Client: The site I care about has a histidine on a loop, right after a proline and a leucine. The target is a Rieske (2Fe-2S) ferredoxin from Pseudomonadota.

Target sequence: MEFSMEKNLWKKAIAAGEIGLGEMRSVEIGGVNVAIYNVEGRFYATSNICTHEVAFLTEGWLEGKVIECPLHAGQFDVTTGKGLCAPINCDLQTYAVRIVDQDIQVCLDAVTFD

Starting minibinder: DARLEFLRRRYEAKLNKQRYYQEELRKAGAKGKAEIRKEMKEHHKERRAASLEYTGYKAWRASQ

Co-folded model of the target and the binder:
Amino acid sequence: MEFSMEKNLWKKAIAAGEIGLGEMRSVEIGGVNVAIYNVEGRFYATSNICTHEVAFLTEGWLEGKVIECPLHAGQFDVTTGKGLCAPINCDLQTYAVRIVDQDIQVCLDAVTFD
Amino acid sequence: DARLEFLRRRYEAKLNKQRYYQEELRKAGAKGKAEIRKEMKEHHKERRAASLEYTGYKAWRASQ
């Protein structure tokens, strides 16, 4: 058995079965609003807040790996966070995702105090 | 500003209908999902148009 030093950074977000193919859900994790996307059976996670103005990406349009913001129609690749059109600060923060016991876990880049 | 408020309300109404479709999508079986997705795709065009008109006017207004 391999000890993982990363277990304190990984948080349970939602059961994988809760997000159908081509669907998405928002989850509040550690004070962060996270969008989780099911892209052809693989899960990806980004900030749920659009980079230009406060709008929730999970209220927009997901087609393939492209999420369109509901407010400015800005588009992002959810697998990389990369912006696909020219808004200010166009790249999304992404988070690592893994499946443990049929739960989606998300890794947040947070400073840990002990 | 009456026009800004009208455009905002229309955008929000379209956003509320998107939320309704997403909830219906979660509840539907496989055949039902296909019908809902078809409607969502047509609605998406209307929502995008409303969003762009609202944000375009808002940006123009802020530049005055």

Consultant: That is target His72, beside Pro70 and Leu71. The site also includes Trp61 and the acidic Glu23, Glu53, Glu59 and Glu68, and the binder meets it with two helices. Every structure and outcome here comes from a prediction model, with no assay behind it. Each step is compared with the parent, the best design so far.

Client: Is this binder improved by Leu15Tyr with Leu25Tyr?

Consultant: It appears not; predicted binding worsens sharply. On the binder's first helix, Leu15 rests against target Pro70 and Leu25 against target Glu23. The variant has no reliable pose. The larger rings may not fit, though either could be responsible.

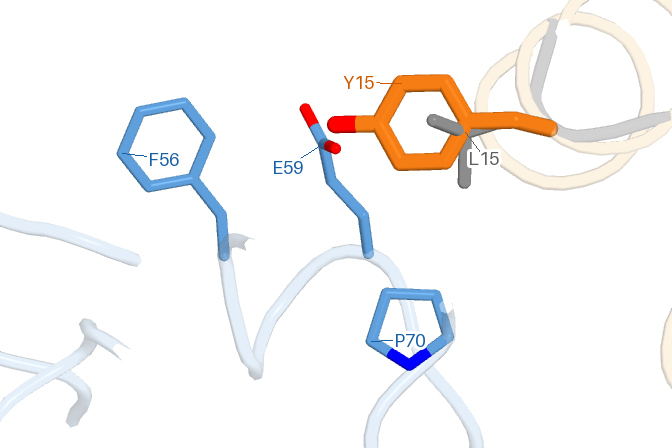
Leu15Tyr overlaid on the parent's pose near target Phe56, Glu59 and Pro70, with the old side chain gray, the new orange and target residues blue. The close-ups each come from a single predicted structure, whose polar contacts are dashed; the text goes by what most predictions agree on, which may be fewer bonds.

Client: If the binder carried Thr55Leu, would its binding get stronger?

Consultant: No, it is predicted to weaken. Binder Thr55, on the second helix, nestles against target Leu71 and His72, and with leucine the model cannot place the binder confidently. I infer that this spot suits a compact side chain.

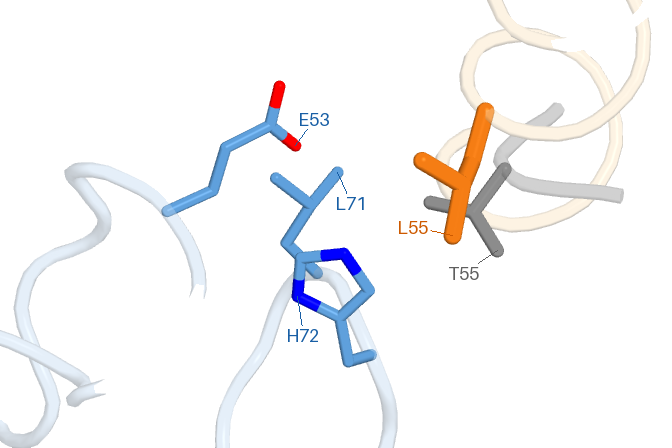
Thr55Leu with target Glu53, Leu71 and His72.

Client: Does Arg37Pro with Arg48Met confer improved recognition?

Consultant: No, predicted recognition worsens greatly. On the second helix, Arg37 forms a salt bridge with target Glu23 and a hydrogen bond to the target's Leu21 backbone, while Arg48 pairs with target Glu68. Both charges go, proline tends to disrupt helices, and no dependable pose remains.

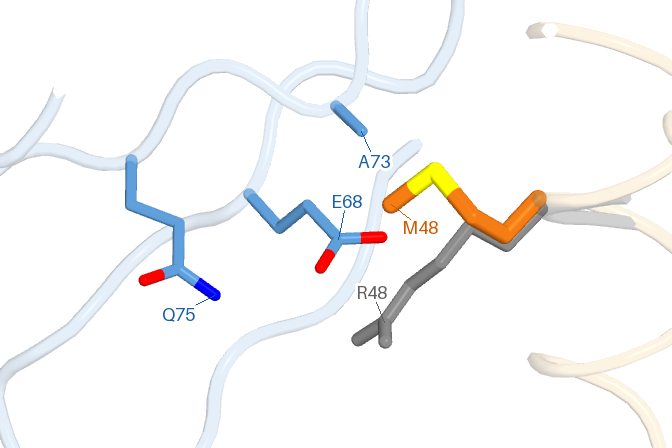
Arg48Met overlaid on the parent's pose, with target Glu68, Ala73 and Gln75.

Client: In which direction do Arg19Lys and Lys58Arg push binding?

Consultant: Upward, in the prediction, so this becomes the parent. Binder Lys19, on the first helix, keeps the salt bridge to target Glu59 and now also packs against it. Arg58, on the second, keeps the bridge to target Glu53. Both charges survive, perhaps with better geometry, but neither substitution can take sole credit.

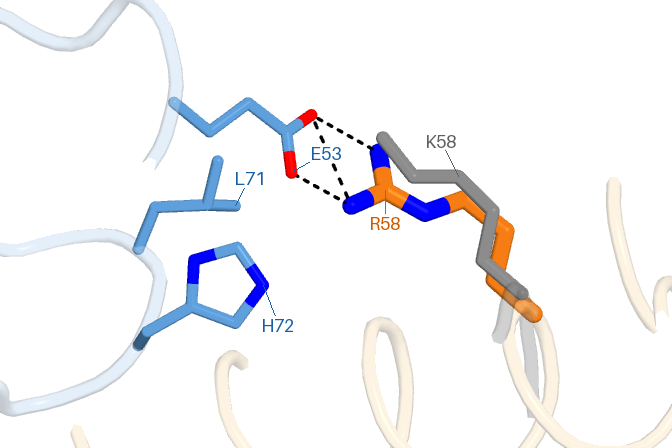
Lys58Arg with target Glu53, Leu71 and His72.

Client: Is the new parent improved by Arg47Ile with Arg58Lys?

Consultant: It appears not; computed binding falls steeply. Binder Arg47 bridges to target Glu68 and hydrogen-bonds to the target's Pro70 backbone, which isoleucine's side chain cannot do. Position 58 also reverts to lysine. Without a trustworthy pose, I cannot separate the effects.

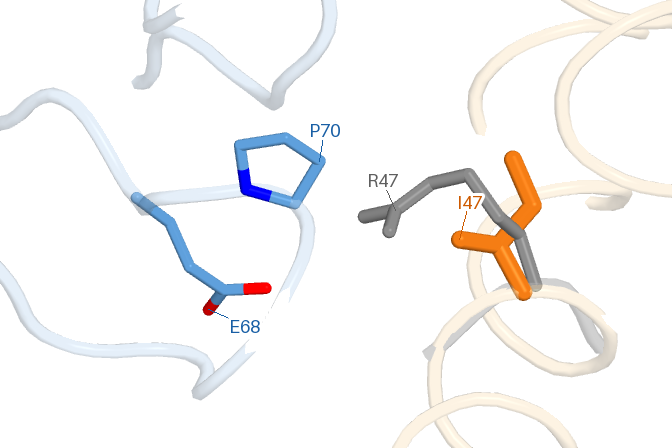
Arg47Ile overlaid on the parent's pose, with target Glu68 and Pro70.

Client: If the binder carried Arg48Gln, would it bind more strongly?

Consultant: No, the model expects it to weaken. The salt bridge to target Glu68 becomes a neutral hydrogen bond, and binder Arg47 loses its bond to the target's Pro70 backbone. This single substitution suggests that the charge at 48 matters.

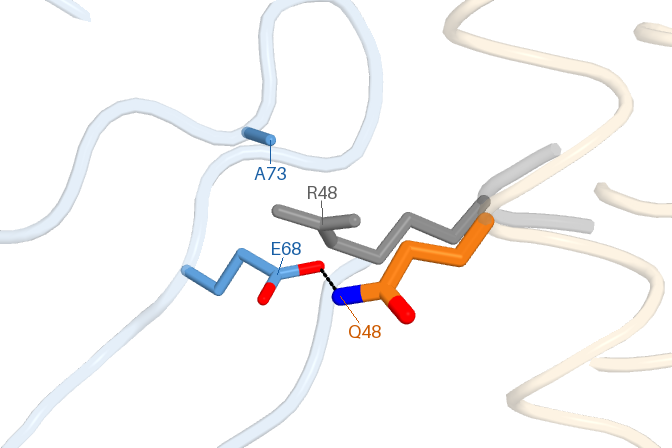
Arg48Gln with target Glu68 and Ala73.

Client: Does Arg37Ile with Ser51Leu confer improved recognition?

Consultant: No, predicted recognition is far poorer, and the placement is uncertain. Isoleucine cannot reproduce Arg37's polar links to target Glu23 and Leu21. Binder Ser51 hydrogen-bonds to the target's Pro70 backbone and touches Leu71; leucine lacks the hydroxyl and may crowd that loop.

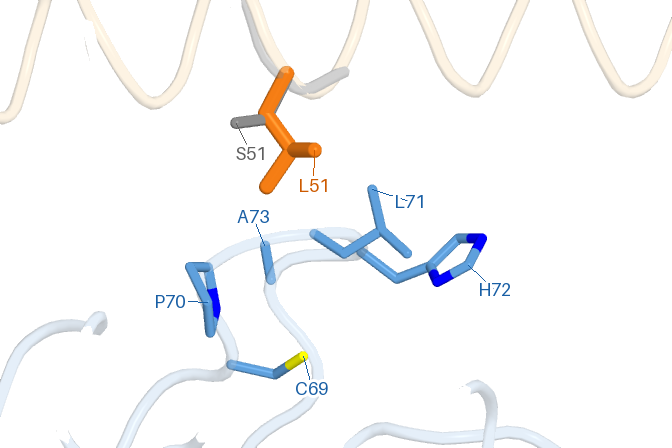
Ser51Leu overlaid on the parent's pose, with the target loop from Cys69 to Ala73.

Client: Which way do Arg48Ala and Arg58Glu push binding?

Consultant: Steeply downward, by prediction, with no credible pose. Alanine cannot pair with target Glu68, and glutamate at 58 would put a negative charge where arginine bridges to target Glu53. Lost attraction and added repulsion may both contribute.

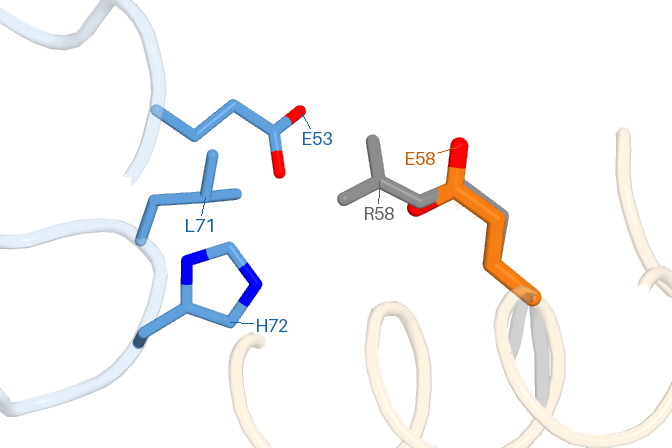
Arg58Glu overlaid on the parent's pose, with target Glu53, Leu71 and His72.

Client: Is the binder improved by Lys33Glu with Thr55Glu?

Consultant: It appears not; modelled binding is much worse, and no pose is convincing. Binder Lys33, on the second helix, pairs with target Glu23, so reversing its charge probably repels. Glutamate at 55 also brings length and charge to threonine's place against target Leu71 and His72.

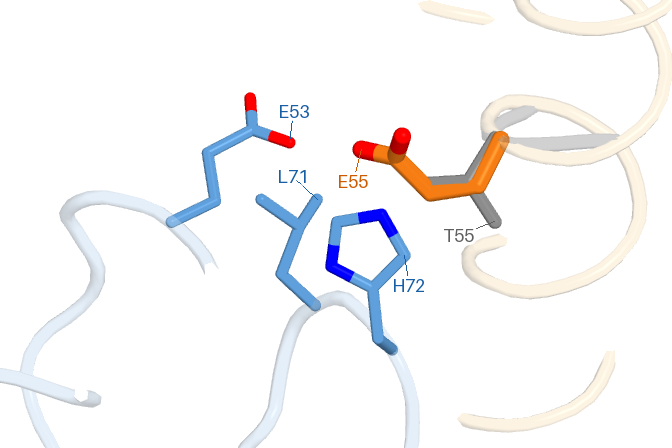
Thr55Glu overlaid on the parent's pose, with target Glu53, Leu71 and His72.

Client: With Leu52Tyr and Arg58Lys, would binding get stronger?

Consultant: No, it is expected to weaken greatly. Binder Leu52 leans on target His72, whereas tyrosine finds no lasting contact. Lys58 still bridges to target Glu53. The lost packing is a plausible cause, but the lysine may share the blame.

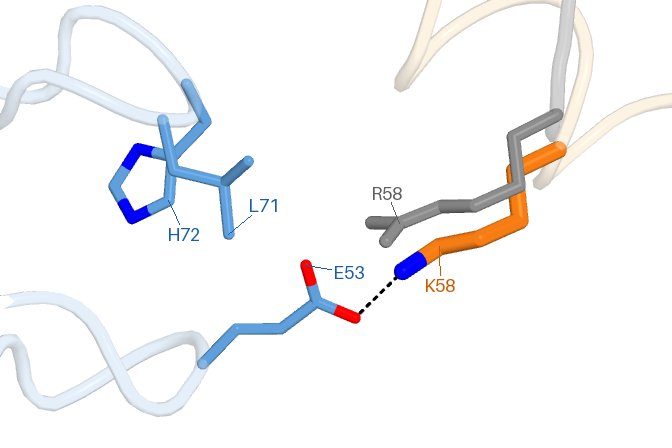
Arg58Lys with target Glu53, Leu71 and His72.

Client: Does Arg26Thr with Arg48Tyr confer improved recognition?

Consultant: No, computed recognition drops heavily, leaving no reliable pose. Binder Arg26, on the first helix, lies against target Arg25, so threonine might relieve repulsion while giving up packing. Tyrosine at 48 forfeits the salt bridge to target Glu68, which could outweigh any relief.

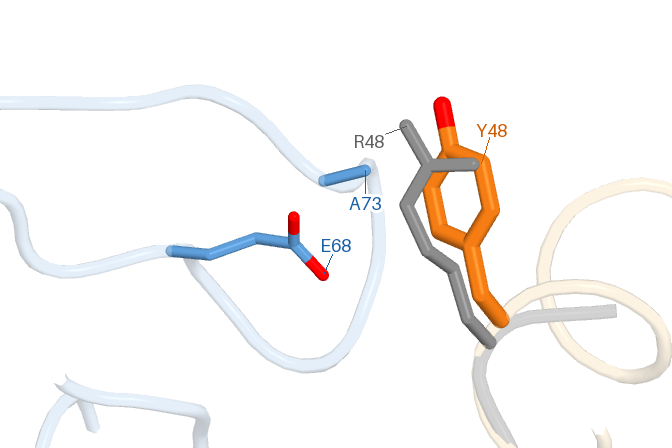
Arg48Tyr overlaid on the parent's pose, with target Glu68 and Ala73.

Client: In which direction do Gln18Glu and Arg58Tyr push binding?

Consultant: Far downward, the model says, and it cannot settle on a placement. Binder Gln18, on the first helix, hydrogen-bonds to the target's Gly60 backbone. Glutamate cannot donate such a bond and would sit near target Glu59. Tyrosine also removes the charge facing target Glu53.

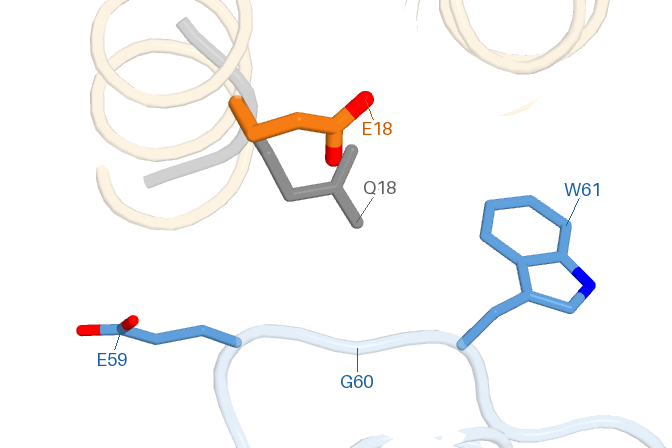
Gln18Glu overlaid on the parent's pose, with target Glu59, Gly60 and Trp61.

Client: Is the binder improved by Tyr11Trp with Gln18His?

Consultant: It appears so; predicted binding rises, and both are carried forward. On the first helix, Trp11 keeps tyrosine's packing on target Leu71 and adds a hydrogen bond to the Pro70 backbone. His18 bonds to the target backbone at Glu59 as well as Gly60, and packs against Trp61. Rings that both pack and donate hydrogen bonds seem to suit this surface, even though binder Leu15 loses its packing and Arg47 its bridge to target Glu68.

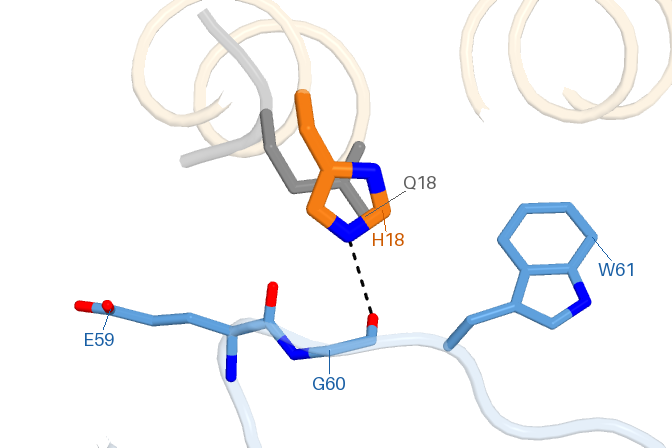
Gln18His with target Glu59, Gly60 and Trp61.

Client: If this parent carried Arg47Met, would its binding get stronger?

Consultant: Yes, it is predicted to, and Met47 stays. By now binder Arg47 only grazes target Glu59, Gly60, Trp61 and Pro70. Methionine just brushes Glu59, and binder Lys41 loses contact with target Trp61. The contacts do not explain the gain.

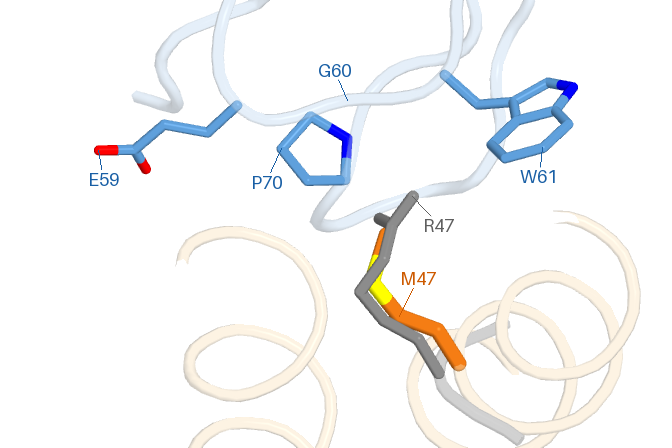
Arg47Met with target Glu59, Gly60, Trp61 and Pro70.

Client: Does Trp11Phe with Arg37Asn confer improved recognition?

Consultant: No, modelled recognition is much worse. Phe11 still packs on target Pro70 and Leu71, but lacks the ring nitrogen that bonds to the backbone. The short, neutral Asn37 loses hold of target Glu23 and Leu21. Binder Ser51 gains a bond to the Pro70 backbone, while Leu52 slips off target Ala73.

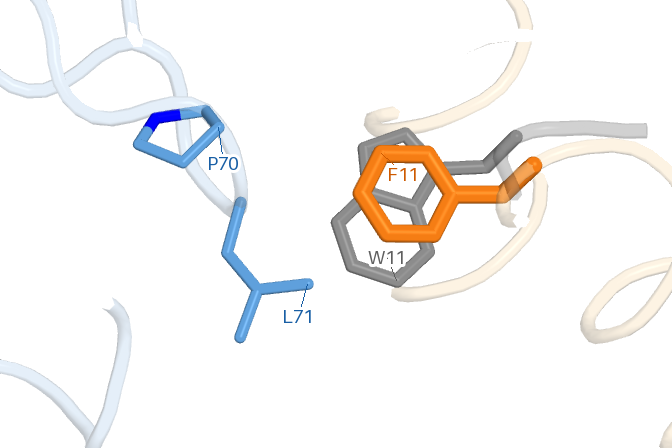
Trp11Phe with target Pro70 and Leu71.

Client: Which way does Trp11Leu push binding?

Consultant: Downward, as predicted. Leucine scarcely reaches target Pro70 and Leu71, and the backbone hydrogen bond disappears. Binder Leu15 picks up packing on Pro70 and Ser51 a bond to the target's His72 backbone, apparently without compensating. This isolates tryptophan's value, probably a matter of both size and hydrogen bonding.

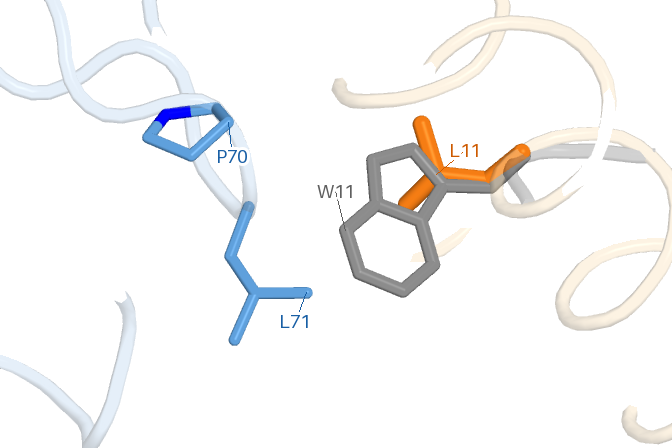
Trp11Leu with target Pro70 and Leu71.

Client: Is the binder improved by His18Leu with Arg48Gln?

Consultant: It appears not; predicted binding worsens greatly. Leu18 still packs on target Gly60 and Trp61 but loses the backbone hydrogen bond. Gln48 again trades the salt bridge to target Glu68 for a hydrogen bond. That substitution hurts alone in an earlier parent, so leucine's share is uncertain.

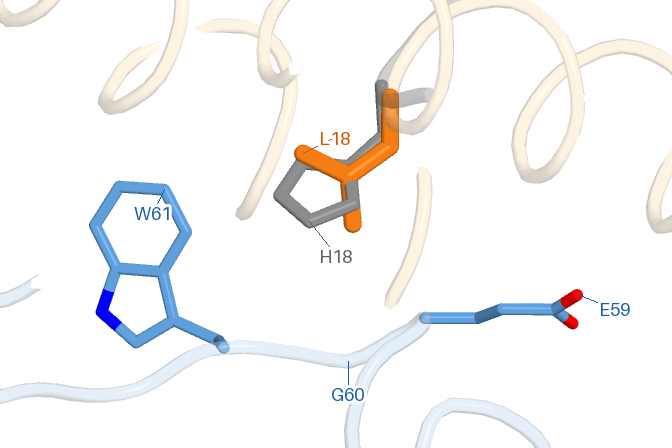
His18Leu with target Glu59, Gly60 and Trp61.

Client: If the binder carried Lys19Tyr and Arg37Leu, would binding get stronger?

Consultant: No, it is computed to be far weaker, without a dependable pose. Neither new side chain can form a salt bridge, so the pairings with target Glu59 and Glu23 go together, along with Arg37's bond to the target's Leu21 backbone.

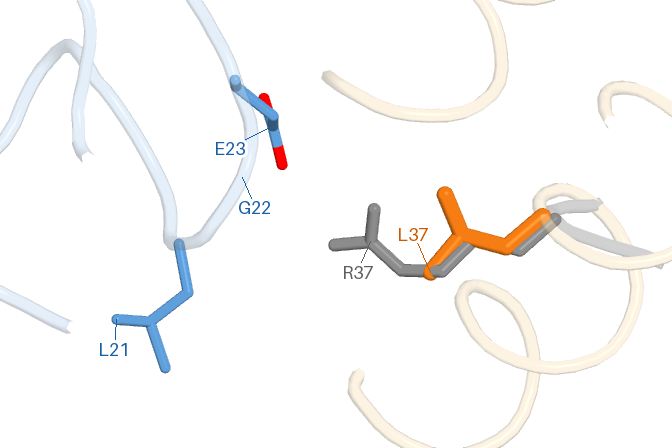
Arg37Leu overlaid on the parent's pose, with target Leu21, Gly22 and Glu23.

Client: Which design is best overall?

Consultant: The one carrying Tyr11Trp, Gln18His, Arg19Lys, Arg47Met and Lys58Arg. It is predicted to bind far better than the start, with a confidently modelled interface.

Final sequence: DARLEFLRRRWEAKLNKHKYYQEELRKAGAKGKAEIRKEMKEHHKEMRAASLEYTGYRAWRASQ

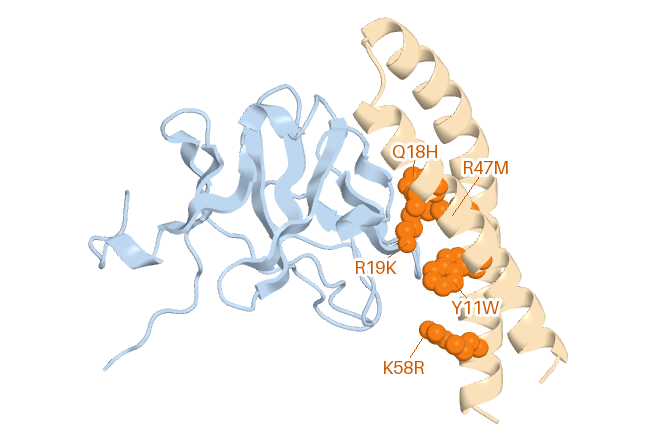
The final complex, with the target pale blue, the binder pale orange and side chains that differ from the start as orange spheres.

Client: What does this target want from a binder?

Consultant: The predictions favor positive side chains facing its glutamates: binder Lys19 at Glu59, Lys33 and Arg37 at Glu23, Arg48 at Glu68 and Arg58 at Glu53. Only Arg48 among these is tested alone. Position 47 does better as methionine once its arginine has lost its partners.

They also favor rings that pack while hydrogen-bonding to the target backbone, with binder Trp11 at Pro70 and Leu71, and His18 at Gly60 and Trp61. Binder Met40 and His44 cover target Trp61 and Gln22 bonds to the target's Thr58 backbone, though these remain untested.

Along the target's His72 loop, the predictions favor keeping binder Ser51 and Thr55 compact and position 52 as leucine. Avoid bulk there, a small side chain at 11, acids facing the glutamates, and neutral replacements for the salt bridges, remembering that much of this evidence comes from paired substitutions.